Mutating a nanobody against a bacterial DUF1579 protein

The target is a bacterial DUF1579 domain-containing protein: MTVGMNPALATLDRAVGIWTVTGSHPYLPGRTLRGRVAFDRIEGGAFVRMHSTMDDPEIPEGVAIFGTDDADNACTMLYFDVRGVARKYDVVLHADGFTWSRDAPQFAQRFRVTISKDGHTMEGEGTMKKDGPTWEPDLRLSYVRASK

The starting binder is a nanobody, numbered sequentially along its chain: QVQLVESGGGSVQAGGSLRLSCAASGNIKSLLGVGWFRQAPGKEREGVAALYRFDNFRYYADSVKGRFTVSLDNAKNTVYLQMNSLKPEDTALYYCAATETLKLDLILDTSQYKYWGQGTQVTVSA

All structures and binding effects described here are computed, not measured.

Round 1 tests D55->Q in the binder's CDR2. D55 forms salt bridges with target R83 and R87 and rests against target F107. Incorporating D55->Q is predicted to reduce affinity. The mutant has no reliable pose, but the likely cost is charge: glutamine can hydrogen bond, yet it cannot offset two arginines.

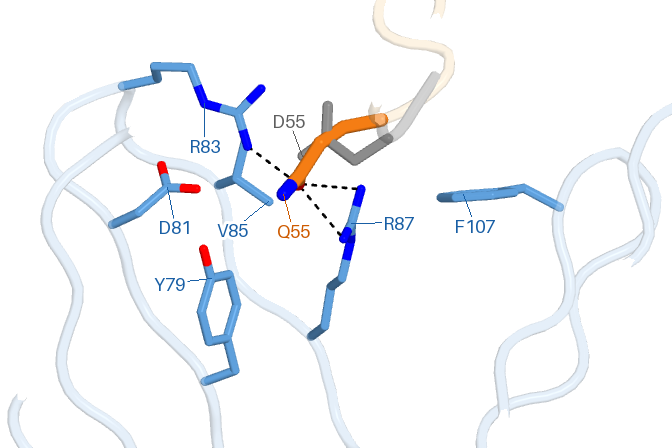
D55->Q near target R83, R87 and F107, with the old side chain gray, the new one orange and target residues blue. Only one of the repeated predictions is pictured each time, with dashes for its possible hydrogen bonds; the description keeps to bonds found in a majority of the models.

Round 2 combines L32->F in CDR1 with R53->K and F57->D in CDR2. L32 lies against target L28 and E58, while F57 covers target R83 and V85. R53 leans on target Y27, and its backbone hydrogen bonds to target K130. Honestly, the mutant looks like a step backward in the predictions. Its placement is uncertain. Putting a charge beside the nonpolar V85 may hurt, but the three effects cannot be separated.

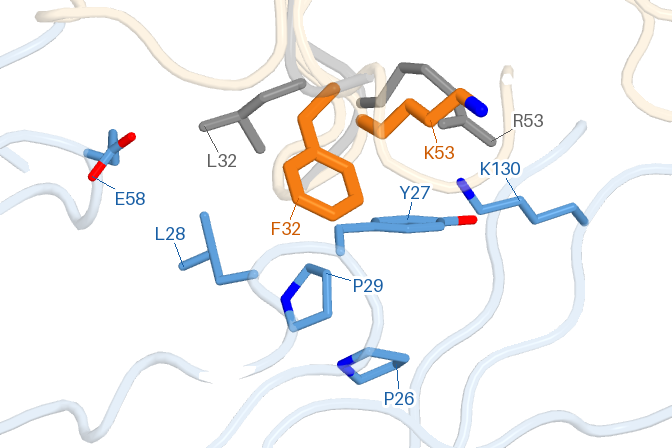
L32->F and R53->K overlaid on the earlier pose, near target Y27, L28, E58 and K130.

Round 3 tries L102->Y in CDR3, where the leucine only grazes target P57 and E58. The predicted interface is likely worse than that of the best design so far. No clear binding mode emerges. The ring may be too bulky here, though such faint original contacts explain little.

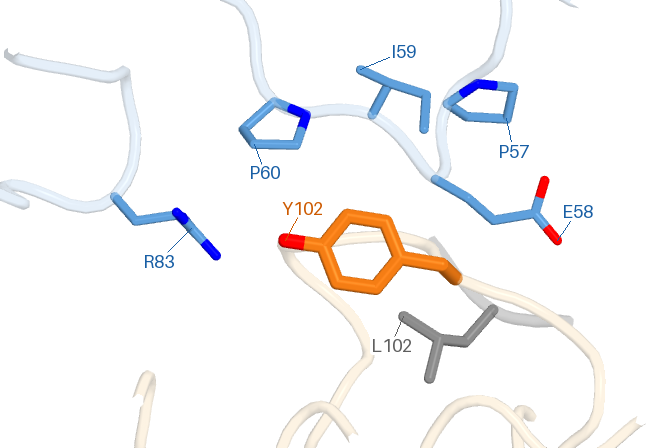
L102->Y overlaid on the earlier pose, near target P57 and E58.

Round 4 makes K29->A in CDR1, plus Y52->V and F57->L in CDR2. K29 brushes target P26 and Y27, Y52 lies against target E58 and hydrogen bonds to its backbone, and F57 covers target R83 and V85. Together, the mutations are expected to weaken binding. The model cannot place this variant with confidence. Losing two rings and the tyrosine hydroxyl is a plausible cause, although no mutation is isolated.

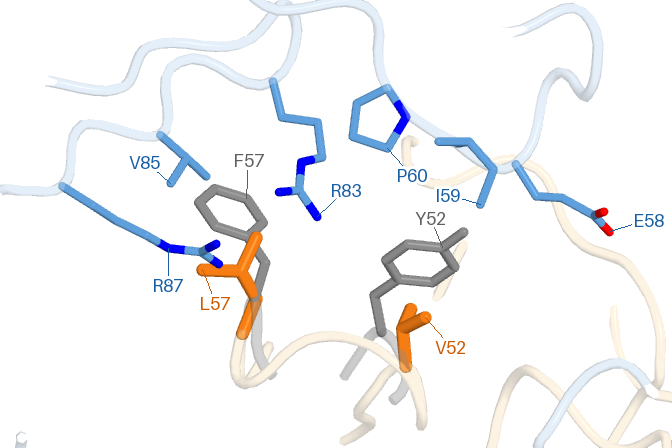
F57->L and Y52->V near target E58, P60, R83 and V85.

Round 5 tests D55->L, replacing the partner of target R83 and R87. This mutant looks like a predicted setback, and its pose is unresolved. Leucine might suit the nearby target F107, but it presumably leaves both arginines without their countercharge.

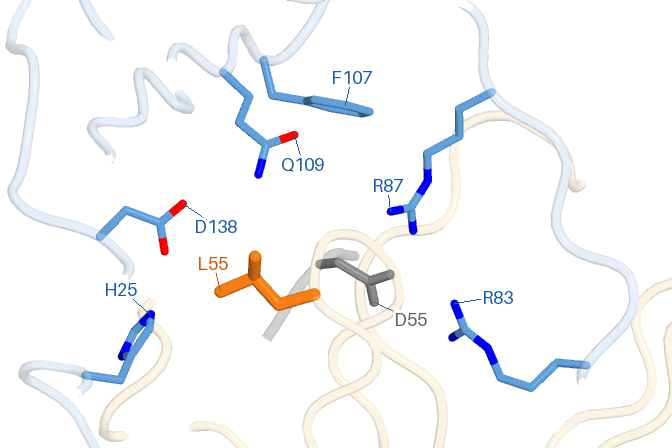
D55->L near target R83, R87 and F107.

Round 6 joins L32->E in CDR1 with E100->P and L104->Y in CDR3. L32 touches target L28 and E58, E100 barely reaches that same E58, and L104 nestles against target E58, P60 and R83. The modelled interface is probably poorer than that of the best design so far. With no dependable pose, the candidate causes include repulsion between the new glutamate and target E58, a loop constrained by proline, and crowding by tyrosine.

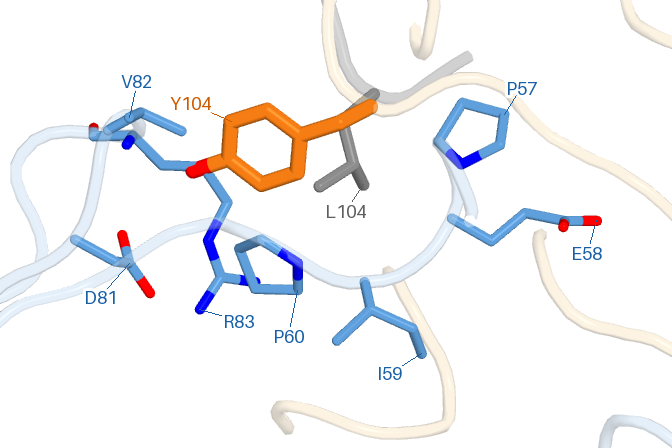
L104->Y overlaid on the earlier pose, near target E58, P60 and R83.

Round 7 tries R53->Q. The arginine leans on target Y27 and uses its backbone to hydrogen bond with target K130. Incorporating R53->Q is predicted to boost affinity, and the mutation is carried forward. Glutamine keeps both contacts, and binder K29 gains a backbone hydrogen bond to target Y27. Neither original contact requires a positive charge, so a shorter, neutral side chain may sit more comfortably near K130 and let CDR1 settle.

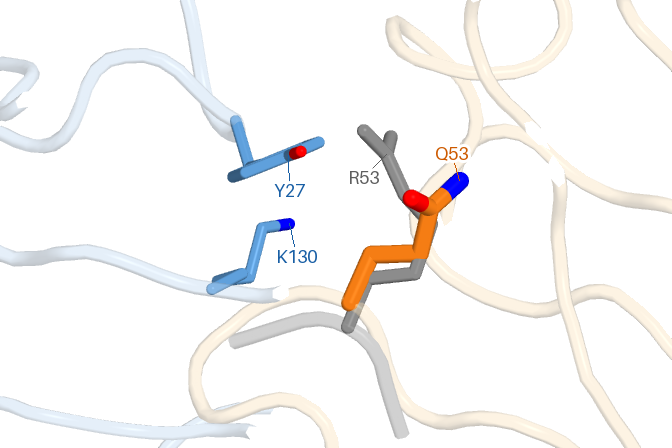
R53->Q with target Y27 and K130.

Round 8 tests F54->S in CDR2 of the R53->Q design. The phenylalanine sits against target H25 and I59. In the predictions, this mutant looks like a large step backward, and it has no trustworthy pose. Serine is too small to replace the ring's nonpolar contact, which this version of the binder seems to depend on.

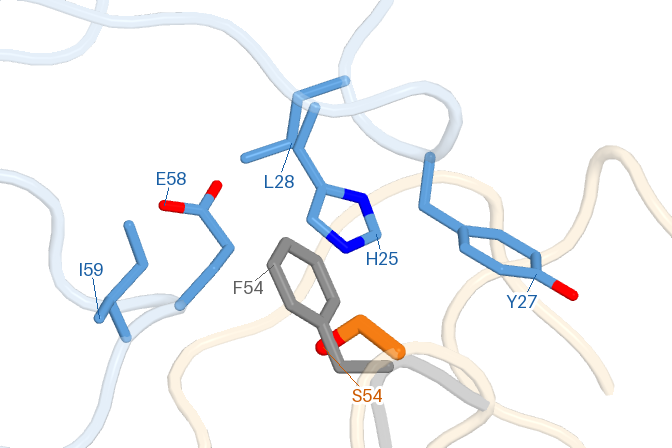
F54->S overlaid on the earlier pose, near target H25, Y27, L28 and I59.

Round 9 tries D55->L with Q53 now in place. D55 still pairs with target R83 and R87 and touches target F107. The predicted interface is far worse than that of the best design so far. Again the binder finds no convincing position, suggesting that the gain from Q53 cannot cover for the missing salt bridges.

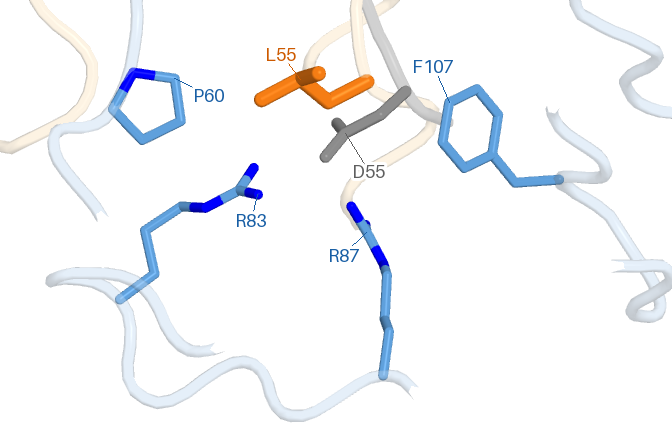
D55->L overlaid on the earlier pose, near target R83, R87 and F107.

Round 10 makes L104->V in CDR3. The leucine contacts target P60 and R83, and a hydrogen bond joins its backbone to that of target P57. This mutation is expected to raise affinity, so it joins R53->Q. Valine preserves those contacts and also touches target E58, while binder T101 gains a hydrogen bond to the same glutamate. The shorter side chain probably lets CDR3 fit more closely against this target loop.

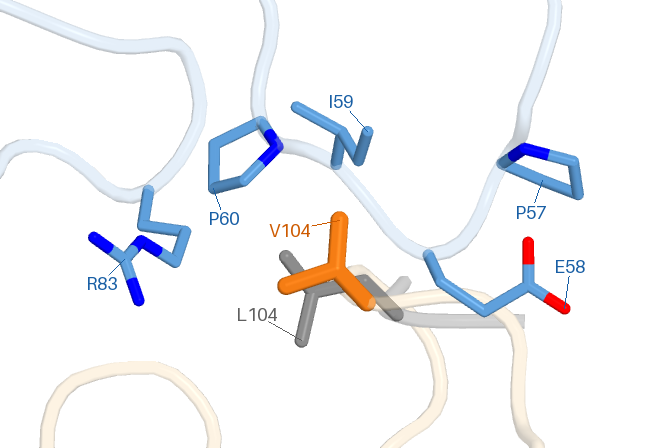
L104->V with target P57, E58, P60 and R83.

Round 11 tests F54->N, again exchanging the ring that meets target H25 and I59. The mutant looks like a major loss in the modelling, with no well-defined pose. Asparagine is larger than serine, but its polar amide is presumably still a poor substitute for a broad hydrophobic surface.

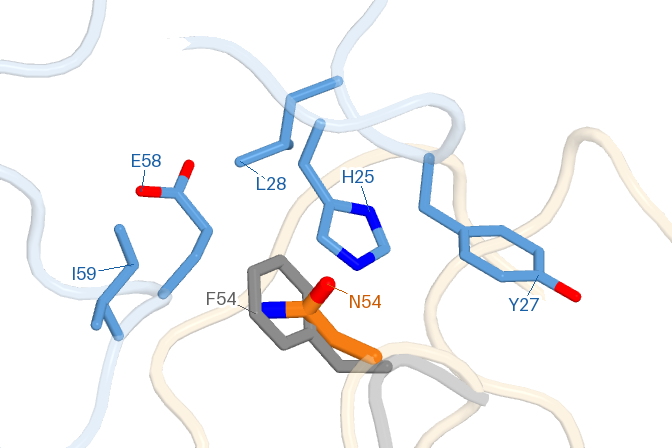
F54->N overlaid on the earlier pose, near target H25, Y27, L28 and I59.

Round 12 combines R58->S in CDR2 with D105->R and Q112->F in CDR3. At this stage binder R58 forms a salt bridge with target D131, while D105 and Q112 make no lasting contact with the target. The predicted interface is likely better than that of the best design so far, and all three mutations are kept.

R105 forms a salt bridge with target E61 and lies against target V82, whereas S58 and F112 have no persistent contacts. Binder Y52 now reaches target P60 and R83, binder N56 trades a hydrogen bond to target D131 for one to the backbone of target K130, and binder L32 loses touch with target Y27. Reversing the charge near E61 is an appealing explanation, but D105->R is never tested alone.

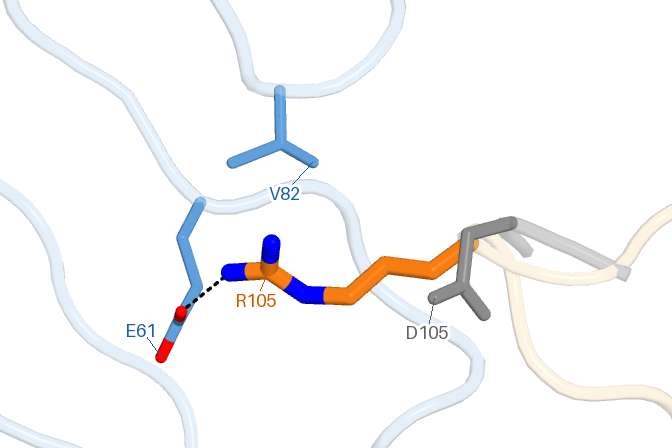
D105->R with target E61 and V82.

Round 13 makes L31->Y in CDR1, with Y52->P and D55->R in CDR2. L31 skims target Y27. Y52 hydrogen bonds to the backbone of target E58 and contacts target P60 and R83, while D55 pairs with target R83 and R87. Incorporating these mutations is predicted to reduce affinity sharply. No credible pose results. A third arginine would be expected to repel the target's pair, and proline removes the tyrosine's ring and hydroxyl, so either could contribute.

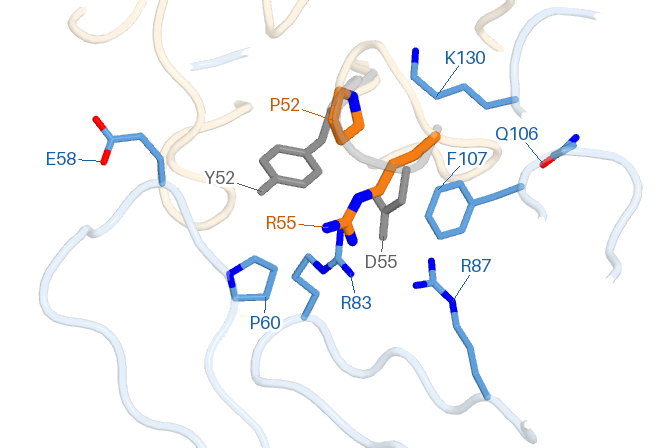
D55->R and Y52->P overlaid on the earlier pose, near target E58, P60, R83 and R87.

Round 14 tests S30->W and L32->T in CDR1 alongside D55->L. S30 lightly touches target Y27, L32 rests on target E58, and D55 bridges target R83 and R87. Honestly, this mutant looks like a big step backward in the predictions, and its position is uncertain. Since D55->L is unfavorable by itself in earlier designs, the result says little about the CDR1 mutations.

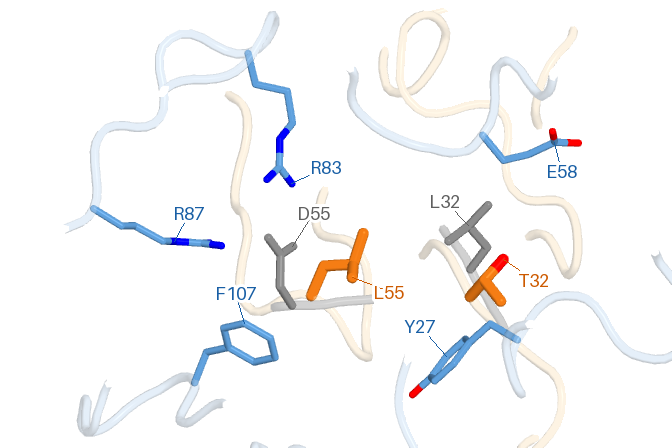
D55->L and L32->T overlaid on the earlier pose, near target E58, R83, R87 and F107.

Round 15 combines S30->D in CDR1 with L102->M and V104->I in CDR3. S30 grazes target Y27, and L102 grazes target P57 and E58. V104 contacts target P60 and R83 and shares a backbone hydrogen bond with target P57. The computed interface is much worse than that of the best design so far.

D30 and M102 remain marginal. I104 touches target E58, I59, P60 and R83, but the bond to P57 disappears. Also lost are the hydrogen bonds from binder T101 to target E58 and from binder N56 to target K130, and the contact of binder Y52 with target R83. Isoleucine may push the loop out of position, though the other mutations could share the blame.

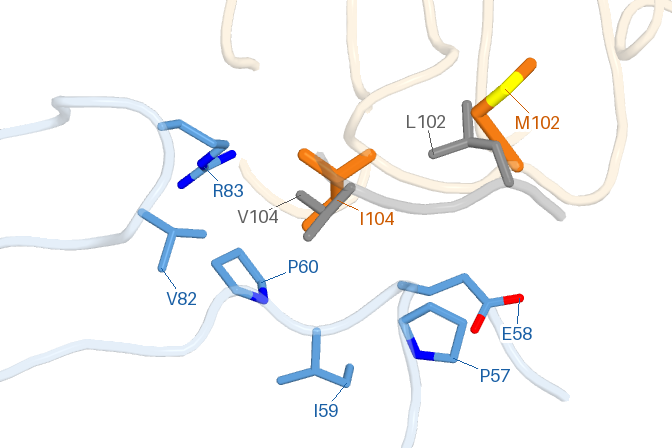
V104->I and L102->M near target P57, E58, I59, P60 and R83.

Round 16 tries D55->T at the position facing target R83, R87 and F107. The mutation is predicted to lower affinity greatly, and the modelling yields no firm pose. Threonine is compact and polar but, like glutamine and leucine, uncharged. This supports the inference that the negative charge is what matters.

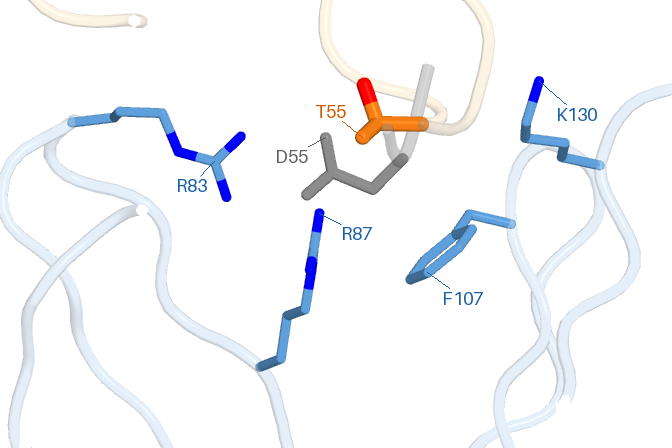
D55->T overlaid on the earlier pose, near target R83, R87 and F107.

Round 17 tests F54->S on the design from round 12, where the ring contacts target H25, Y27, L28 and I59. The mutant looks like a wash in the predictions and is not adopted. Serine retains only the Y27 contact. Binder L32 regains target Y27, while binder Y52 loses target R83 and binder N56 loses its bond to target K130. The mutations added since round 8 may make the ring less necessary, but the contacts do not explain why losing so much costs so little.

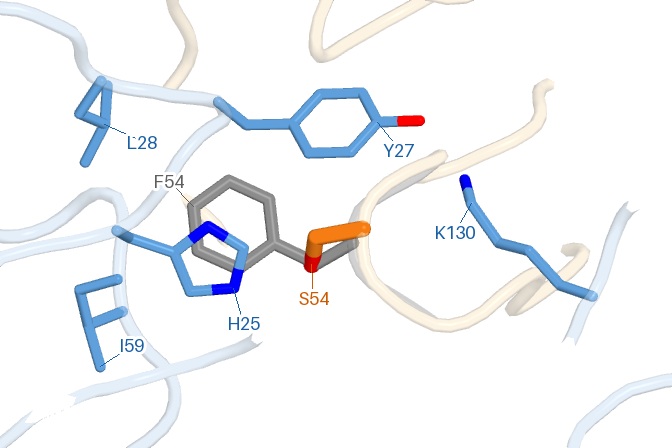
F54->S near target H25, Y27, L28 and I59.

The best design overall comes from round 12 and carries R53->Q, R58->S, L104->V, D105->R and Q112->F. It is predicted to bind far better than the starting nanobody, with moderate confidence in the modelled interface.

Its sequence is: QVQLVESGGGSVQAGGSLRLSCAASGNIKSLLGVGWFRQAPGKEREGVAALYQFDNFSYYADSVKGRFTVSLDNAKNTVYLQMNSLKPEDTALYYCAATETLKVRLILDTSFYKYWGQGTQVTVSA

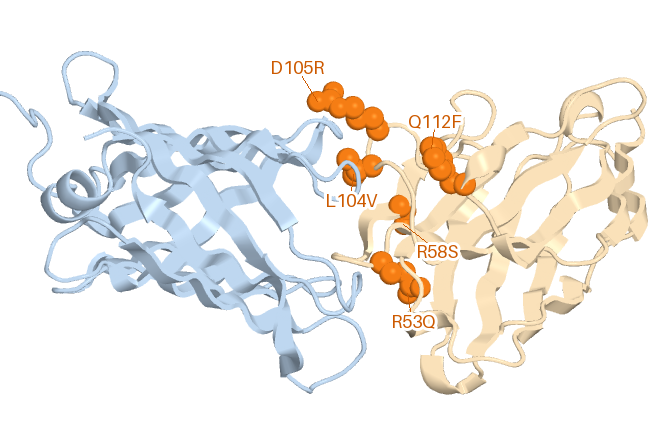
The whole final complex, with the target pale blue, the binder pale orange and the side chains that differ from the start as orange spheres.

For this target, the predictions most clearly favor a negative charge at binder position 55, where aspartate meets target R83 and R87. Aromatic side chains surround it: Y52 against the target's E58, P60 and R83, F57 over its R83 and V85, and F54 on its H25, Y27, L28 and I59. The case for Y52 and F57 rests on contacts and combined mutations, and the need for F54 varies with the rest of the design. At binder position 53, neutral glutamine is preferred to arginine beside target Y27 and K130.

In CDR3, the predictions favor a compact valine at 104, with its backbone bonded to target P57 and binder T101 bonded to target E58. Arginine at 105 complements target E61, though its benefit is not isolated. They argue against neutral or positive residues at 55 and a tyrosine at 102, and suggest caution with small polar residues at 54 or anything larger than valine at 104.